Nanobody variants against a YcfA family protein

The target is a YcfA family protein, or possibly one domain of it, and the binder is a 125-residue nanobody. All structures and outcomes here are computed predictions, not assay results.

Target sequence: MVTRDFSGYDVMKVLVNKGNFERTRVRGDHVRLEWVHPDGSDVETRHVTVPLHDRVRVGTLRQIAENAGAKEFDAFCRWVDRNR

Starting nanobody: EVQLVESGGGVVQPGGSLRLSCAASGFTISYANMYWYRQAAGIERELIAAIKSDGDTNYVDSVKGRFTISRDNSENTMYLQMNSLRAEDTGLYYCARDKNYLPFNVYRESDVDSWGQGTLVTVSS

The site on the target combines helix residues such as K18, A68, F76, W79 and R82 with strand residue W35 and the loops H37–D39 and G69–E72. Numbering is sequential along each chain, not by an antibody scheme. Each step mutates the parent sequence, the best design so far, and only an improvement is carried forward.

Step 1. N105→D alters a CDR3 asparagine that hydrogen-bonds to the backbone of target G69 and K71 and rests against A70 and K71. My guess from the prediction is that it weakens binding. Aspartate touches only target K71, and new contacts elsewhere in CDR3 do not compensate. Its side chain cannot donate hydrogen bonds, which likely explains the loss.

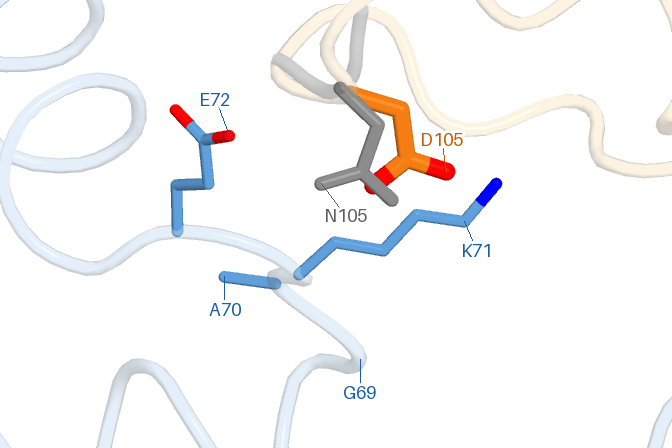
N105→D, with the old side chain gray, the new one orange, and target G69, A70, K71 and E72 blue. Throughout, dashed lines are the polar contacts of just the one model drawn; the text goes by what most predictions agree on, which may be fewer bonds.

Step 2. In D54→R + F104→R, CDR2's D54 starts against target K18, hydrogen-bonded to W79, while CDR3's F104 nestles among target A68, G69, A70, F76 and W79. Our model suggests that the pair severely hinders recognition. No reliable pose emerges. Burying a charge in that nonpolar pocket is probably costly, though either mutation may contribute.

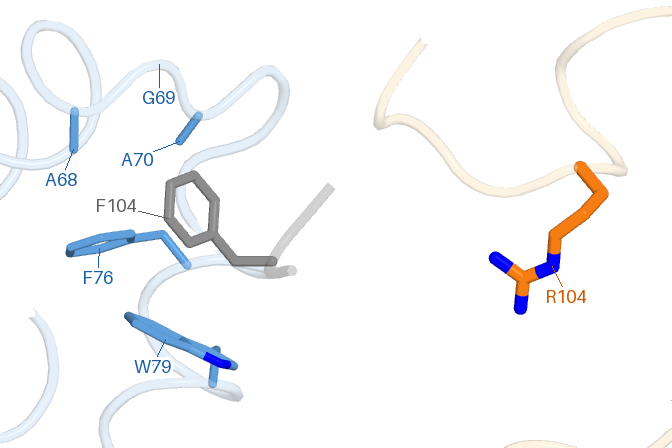
F104→R laid onto the parent's pose, with target A68, G69, A70, F76 and W79.

Step 3. N105→G + R108→D replaces the backbone-binding asparagine and a CDR3 arginine with no stable contact. Flag on this pair: predicted affinity loss. G105 holds nothing steadily and D108 only grazes target K71, so the missing hydrogen bonds are again a plausible cause.

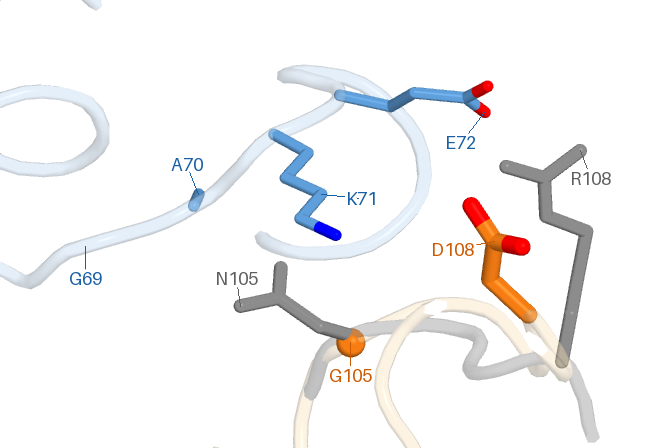
N105→G + R108→D, with target G69, A70, K71 and E72.

Step 4. P103→S changes a CDR3 proline lying against target W79. So here's the deal with this variant: it is predicted to bind far worse. Serine hydrogen-bonds to W79, but binder D56 loses its salt bridge to target R82, and binder Y101 its hydrogen bond to target D39. Proline's rigid ring may set the loop's shape.

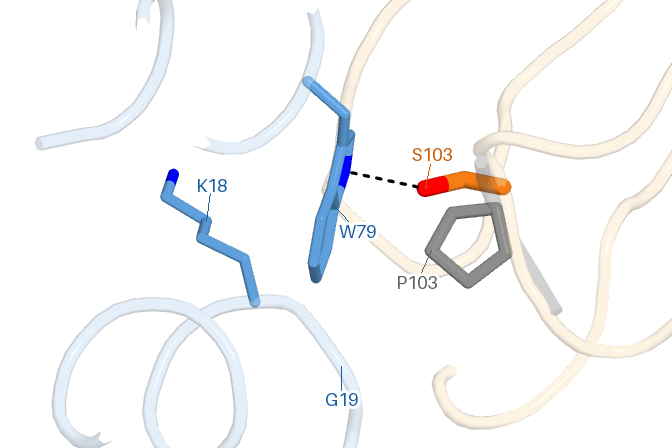
P103→S, with target K18, G19 and W79.

Step 5. P103→H + Y107→L swaps the same proline and a CDR3 tyrosine that leans on target K71. My guess is much weaker binding, going by the model. The complex has no dependable pose, so contacts offer no explanation, but losing the proline is a reasonable suspect.

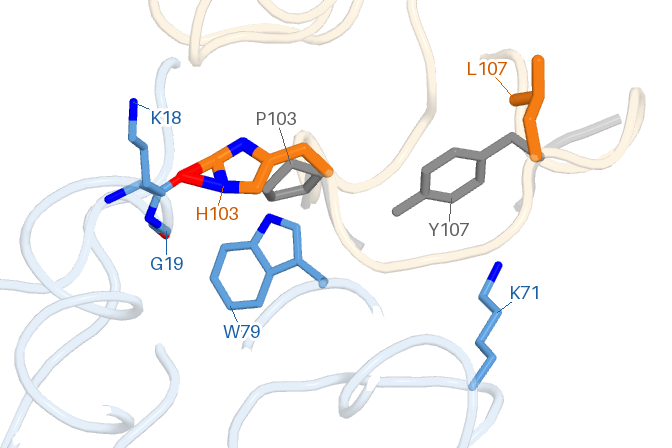
P103→H + Y107→L, with target K18, G19, K71 and W79.

Step 6. D111→K reverses a CDR3 charge that just brushes target K71. Our model suggests that it hinders recognition. K111 finds no steady partner, and the links from binder D56 to target R82 and the Y101 hydrogen bond to target D39 disappear. Positive charge near K71 may unsettle the loop.

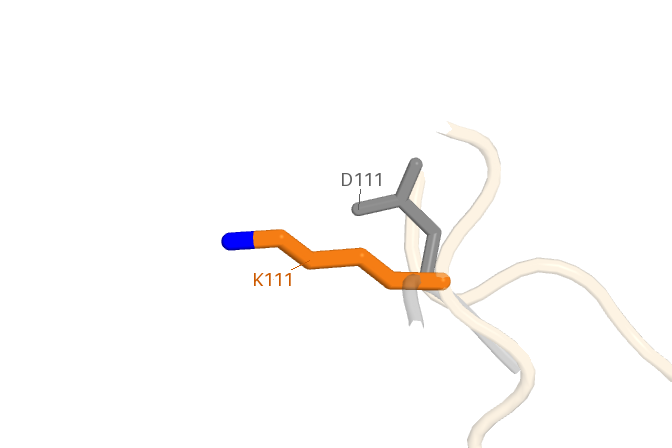
D111→K, with the old binder laid onto the new pose and no target residue close enough to draw.

Step 7. N105→Y puts an aromatic ring in place of the amide bonded to target G69 and K71. Flag on N105→Y: computed affinity falls. Tyrosine lies against K71 without those bonds, while binder V106 gains target E72 and binder L102 loses target G69. Bulk apparently cannot replace the amide's fit.

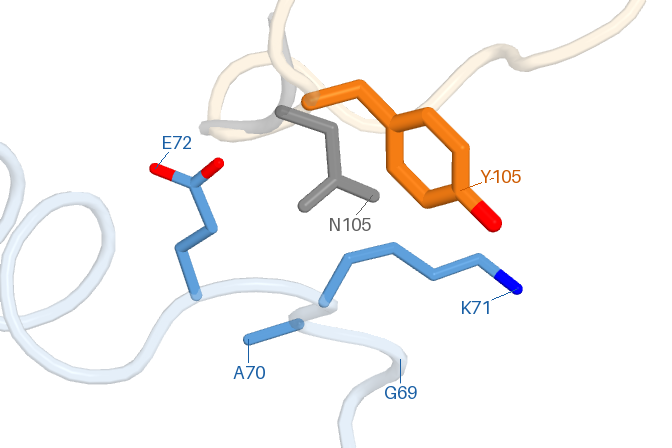
N105→Y, with target G69, A70, K71 and E72.

Step 8. N100→W enlarges a CDR3 residue in glancing contact with target K71. Here's the deal: modelled binding is worse. Tryptophan does settle against K71, but binder R108 also comes close to that lysine, and repulsion may outweigh the added packing.

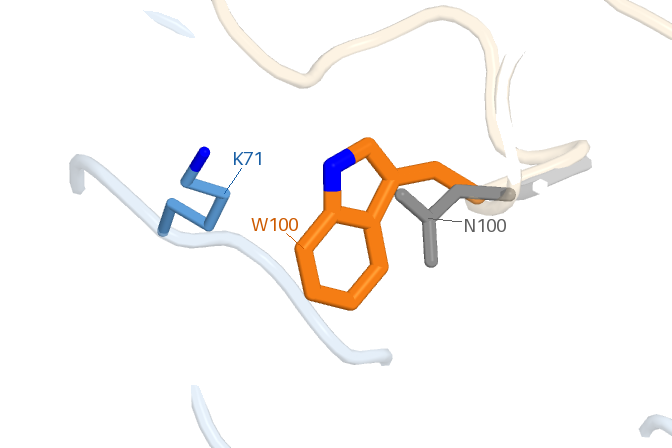
N100→W, with target K71.

Step 9. V106→P + R108→S changes two CDR3 residues, neither in lasting contact with the target. My guess from the prediction is that the pair strengthens binding, and both join the parent sequence. P106 sits against target E72 and A75, while S108 stays free. Added packing, a stiffer loop or less positive charge near target K71 could each help.

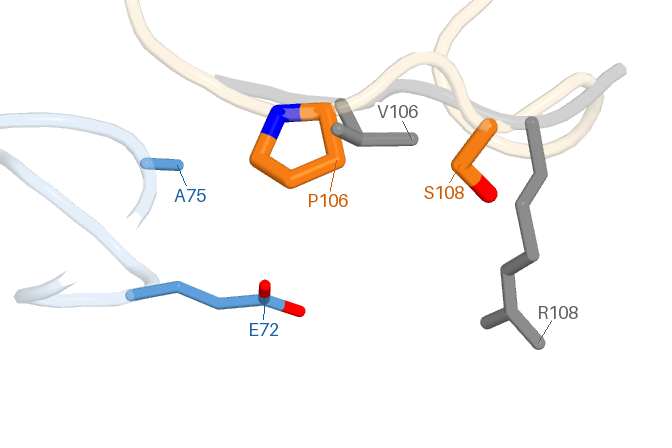
V106→P + R108→S, with target E72 and A75.

Step 10. L102→G + P106→N removes a CDR3 leucine touching target W35 and G69, and the new proline on target E72 and A75. Our model suggests poorer recognition. G102 has no stable contact and N106 only skims E72. CDR1 gains contacts around target P38, but binder Y101 loses its hydrogen bond and N105 leaves target A70. Lost nonpolar packing is the likely cost.

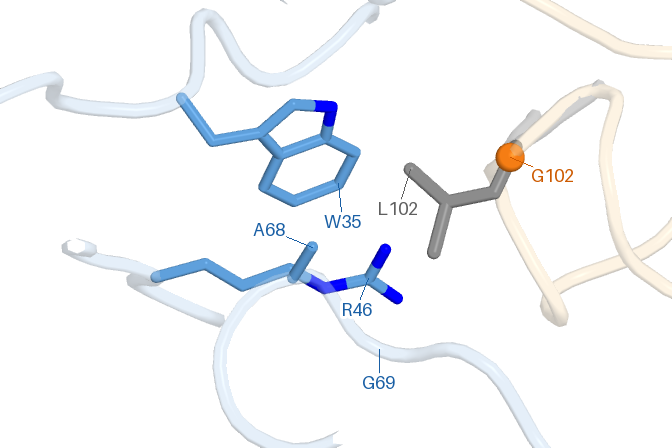
L102→G, with target W35, R46, A68 and G69.

Step 11. K99→H + F104→V alters a CDR3 lysine with a backbone hydrogen bond to target H37, along with the pocket phenylalanine. Flag on this pair: large predicted affinity loss. H99 scarcely reaches target R46, V104 meets only target A75 and W79, and binder L102 slides from target W35 and G69 to A68 and A70. Valine seems too small for the pocket, though its effect is not isolated.

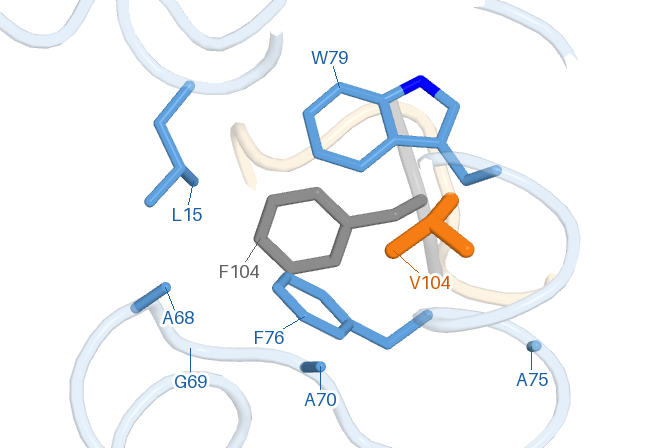
F104→V, with target L15, A68, G69, A70, A75, F76 and W79.

Step 12. Y31→H + N105→W changes a CDR1 tyrosine lying on target N20 and P38, plus the backbone-binding asparagine. The deal with this variant is far worse predicted binding. H31 keeps only N20, W105 touches only target K71, and binder L102 and F104 both leave target G69. Losing the asparagine's bonds may loosen its neighbours too.

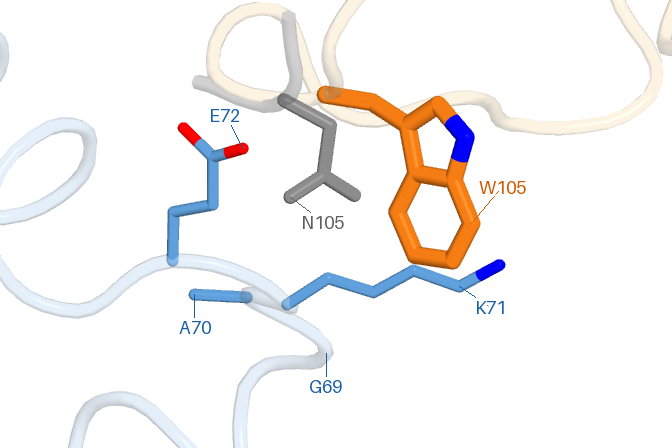
N105→W, with target G69, A70, K71 and E72.

Step 13. D54→Q + F104→Y neutralizes the aspartate at target K18 and W79 and adds a hydroxyl to the pocket ring. My guess, following the model, is that binding weakens sharply. Q54 touches both residues but loses the hydrogen bond. Y104 keeps most pocket contacts and bonds to the backbone of target A68. The contacts hardly explain so large a drop, although burying a hydroxyl may be costly.

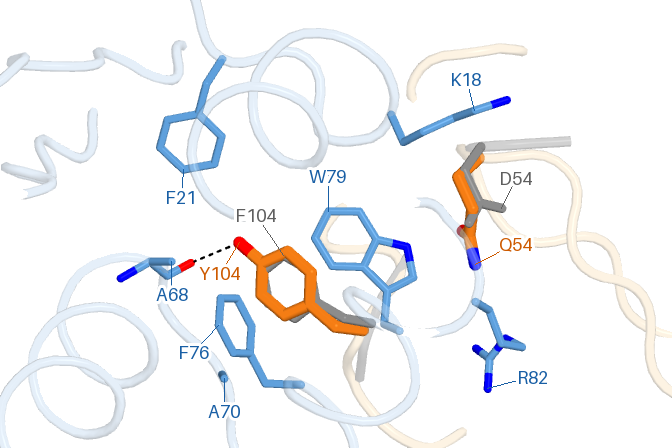
D54→Q + F104→Y, with target K18, F21, A68, A70, F76, W79 and R82.

Step 14. Y31→F strips the hydroxyl from the tyrosine on target N20 and P38. Our model suggests that recognition is essentially unaffected, so the parent sequence stays. F31 retains only P38, which implies that the hydroxyl and the N20 contact are dispensable.

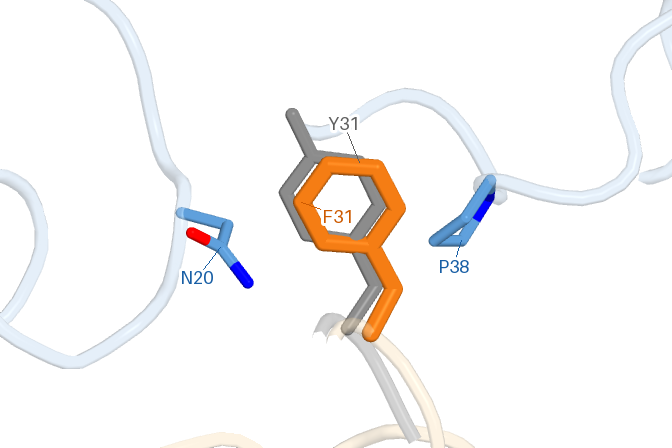
Y31→F, with target N20 and P38.

Step 15. Y31→L trades that same ring on target N20 and P38 for a branched aliphatic chain. Flag on Y31→L: predicted affinity gain, and it enters the parent sequence. Like phenylalanine, leucine touches only P38, so contacts do not explain the difference. The smaller side chain may fit the proline more comfortably.

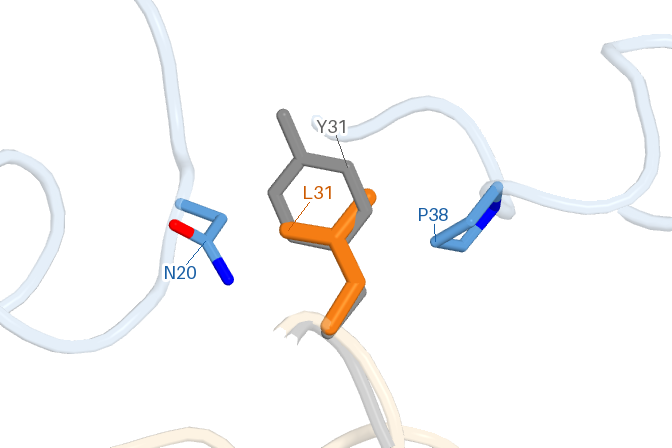
Y31→L, with target N20 and P38.

Step 16. Y101→T + F104→V shrinks the pocket phenylalanine and a CDR3 tyrosine that spans target W35, H37, P38 and D39, hydrogen-bonding to the last. So here's the deal: computed binding is far worse. T101 keeps only W35, and V104 reaches target A75 and W79. The pose shifts, bringing binder F27 and T28 onto target P38. Shrinking both rings probably leaves CDR3 poorly anchored.

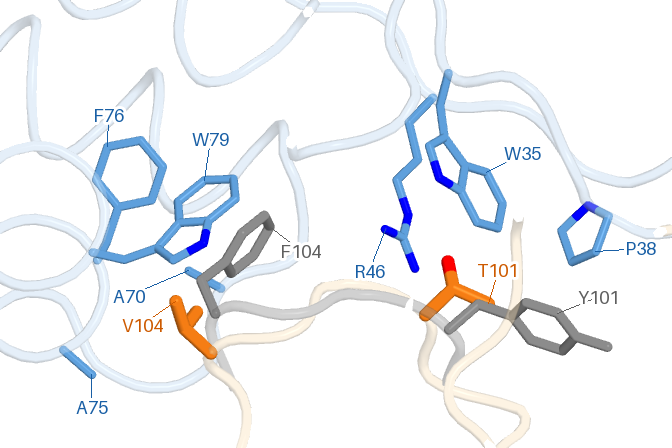
Y101→T + F104→V, with target W35, P38, R46, A70, A75, F76 and W79.

Step 17. P103→Q puts a flexible polar residue where proline meets target W79. My guess from the prediction is that binding weakens greatly. No trustworthy pose results. As with serine, the loop appears to need proline's constraint or compact shape.

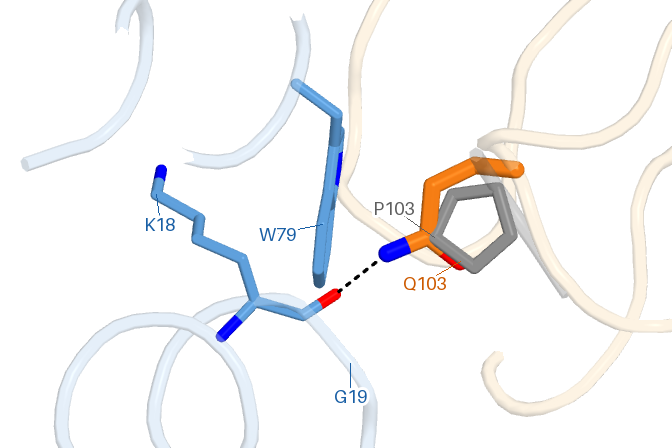
P103→Q, with target K18, G19 and W79.

Step 18. Y101→R + Y107→P replaces the tyrosine on target W35 and H37–D39, and another that by now has no steady contact. Our model suggests that the pair enhances recognition, and both are kept. R101 lies along W35, H37 and P38 and forms a salt bridge with D39, while P107 stays free. Binder L102 gains target F21 and binder P103 gains target G19, although binder R97 and K99 lose their bonds to target D39 and H37. Arginine plausibly combines packing with charge pairing, and proline may brace the loop, but their shares are unresolved.

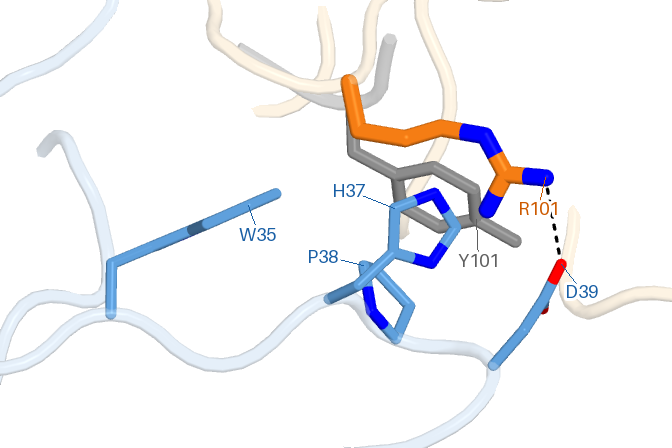
Y101→R, with target W35, H37, P38 and D39.

The best design carries Y31→L + Y101→R + V106→P + Y107→P + R108→S. It is predicted to bind far better than the start, with a confidently modelled interface.

Final nanobody: EVQLVESGGGVVQPGGSLRLSCAASGFTISLANMYWYRQAAGIERELIAAIKSDGDTNYVDSVKGRFTISRDNSENTMYLQMNSLRAEDTGLYYCARDKNRLPFNPPSESDVDSWGQGTLVTVSS

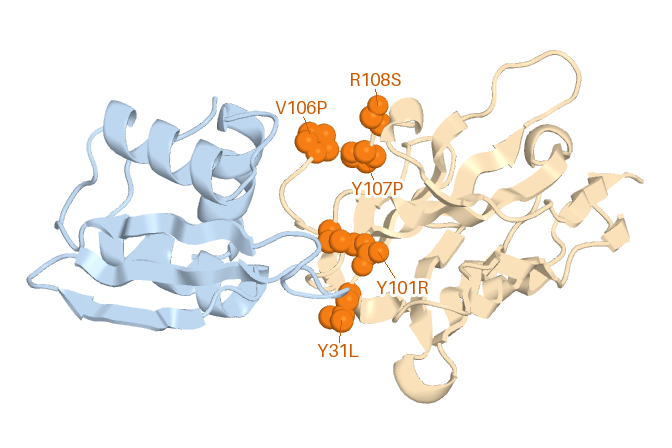
The final complex, with the target pale blue, the binder pale orange and side chains that differ from the start as orange spheres.

The predictions favor an interface carried by binder positions 101–106. At its core, F104 fills the nonpolar pocket by target F76 and W79, P103 rests on W79, and the N105 amide bonds to the backbone of target G69 and K71. Around these, the best model has a long cation at 101 facing target D39, leucine at 102 against target W35, and prolines at 106 and 107, all assessed only in paired mutations. Outside CDR3, it has leucine at 31 on target P38 and retains D54 and D56 for target W79 and R82. The predictions argue against replacing P103 or N105 and, less directly, against small or polar residues at 104 and positive charge near target K71.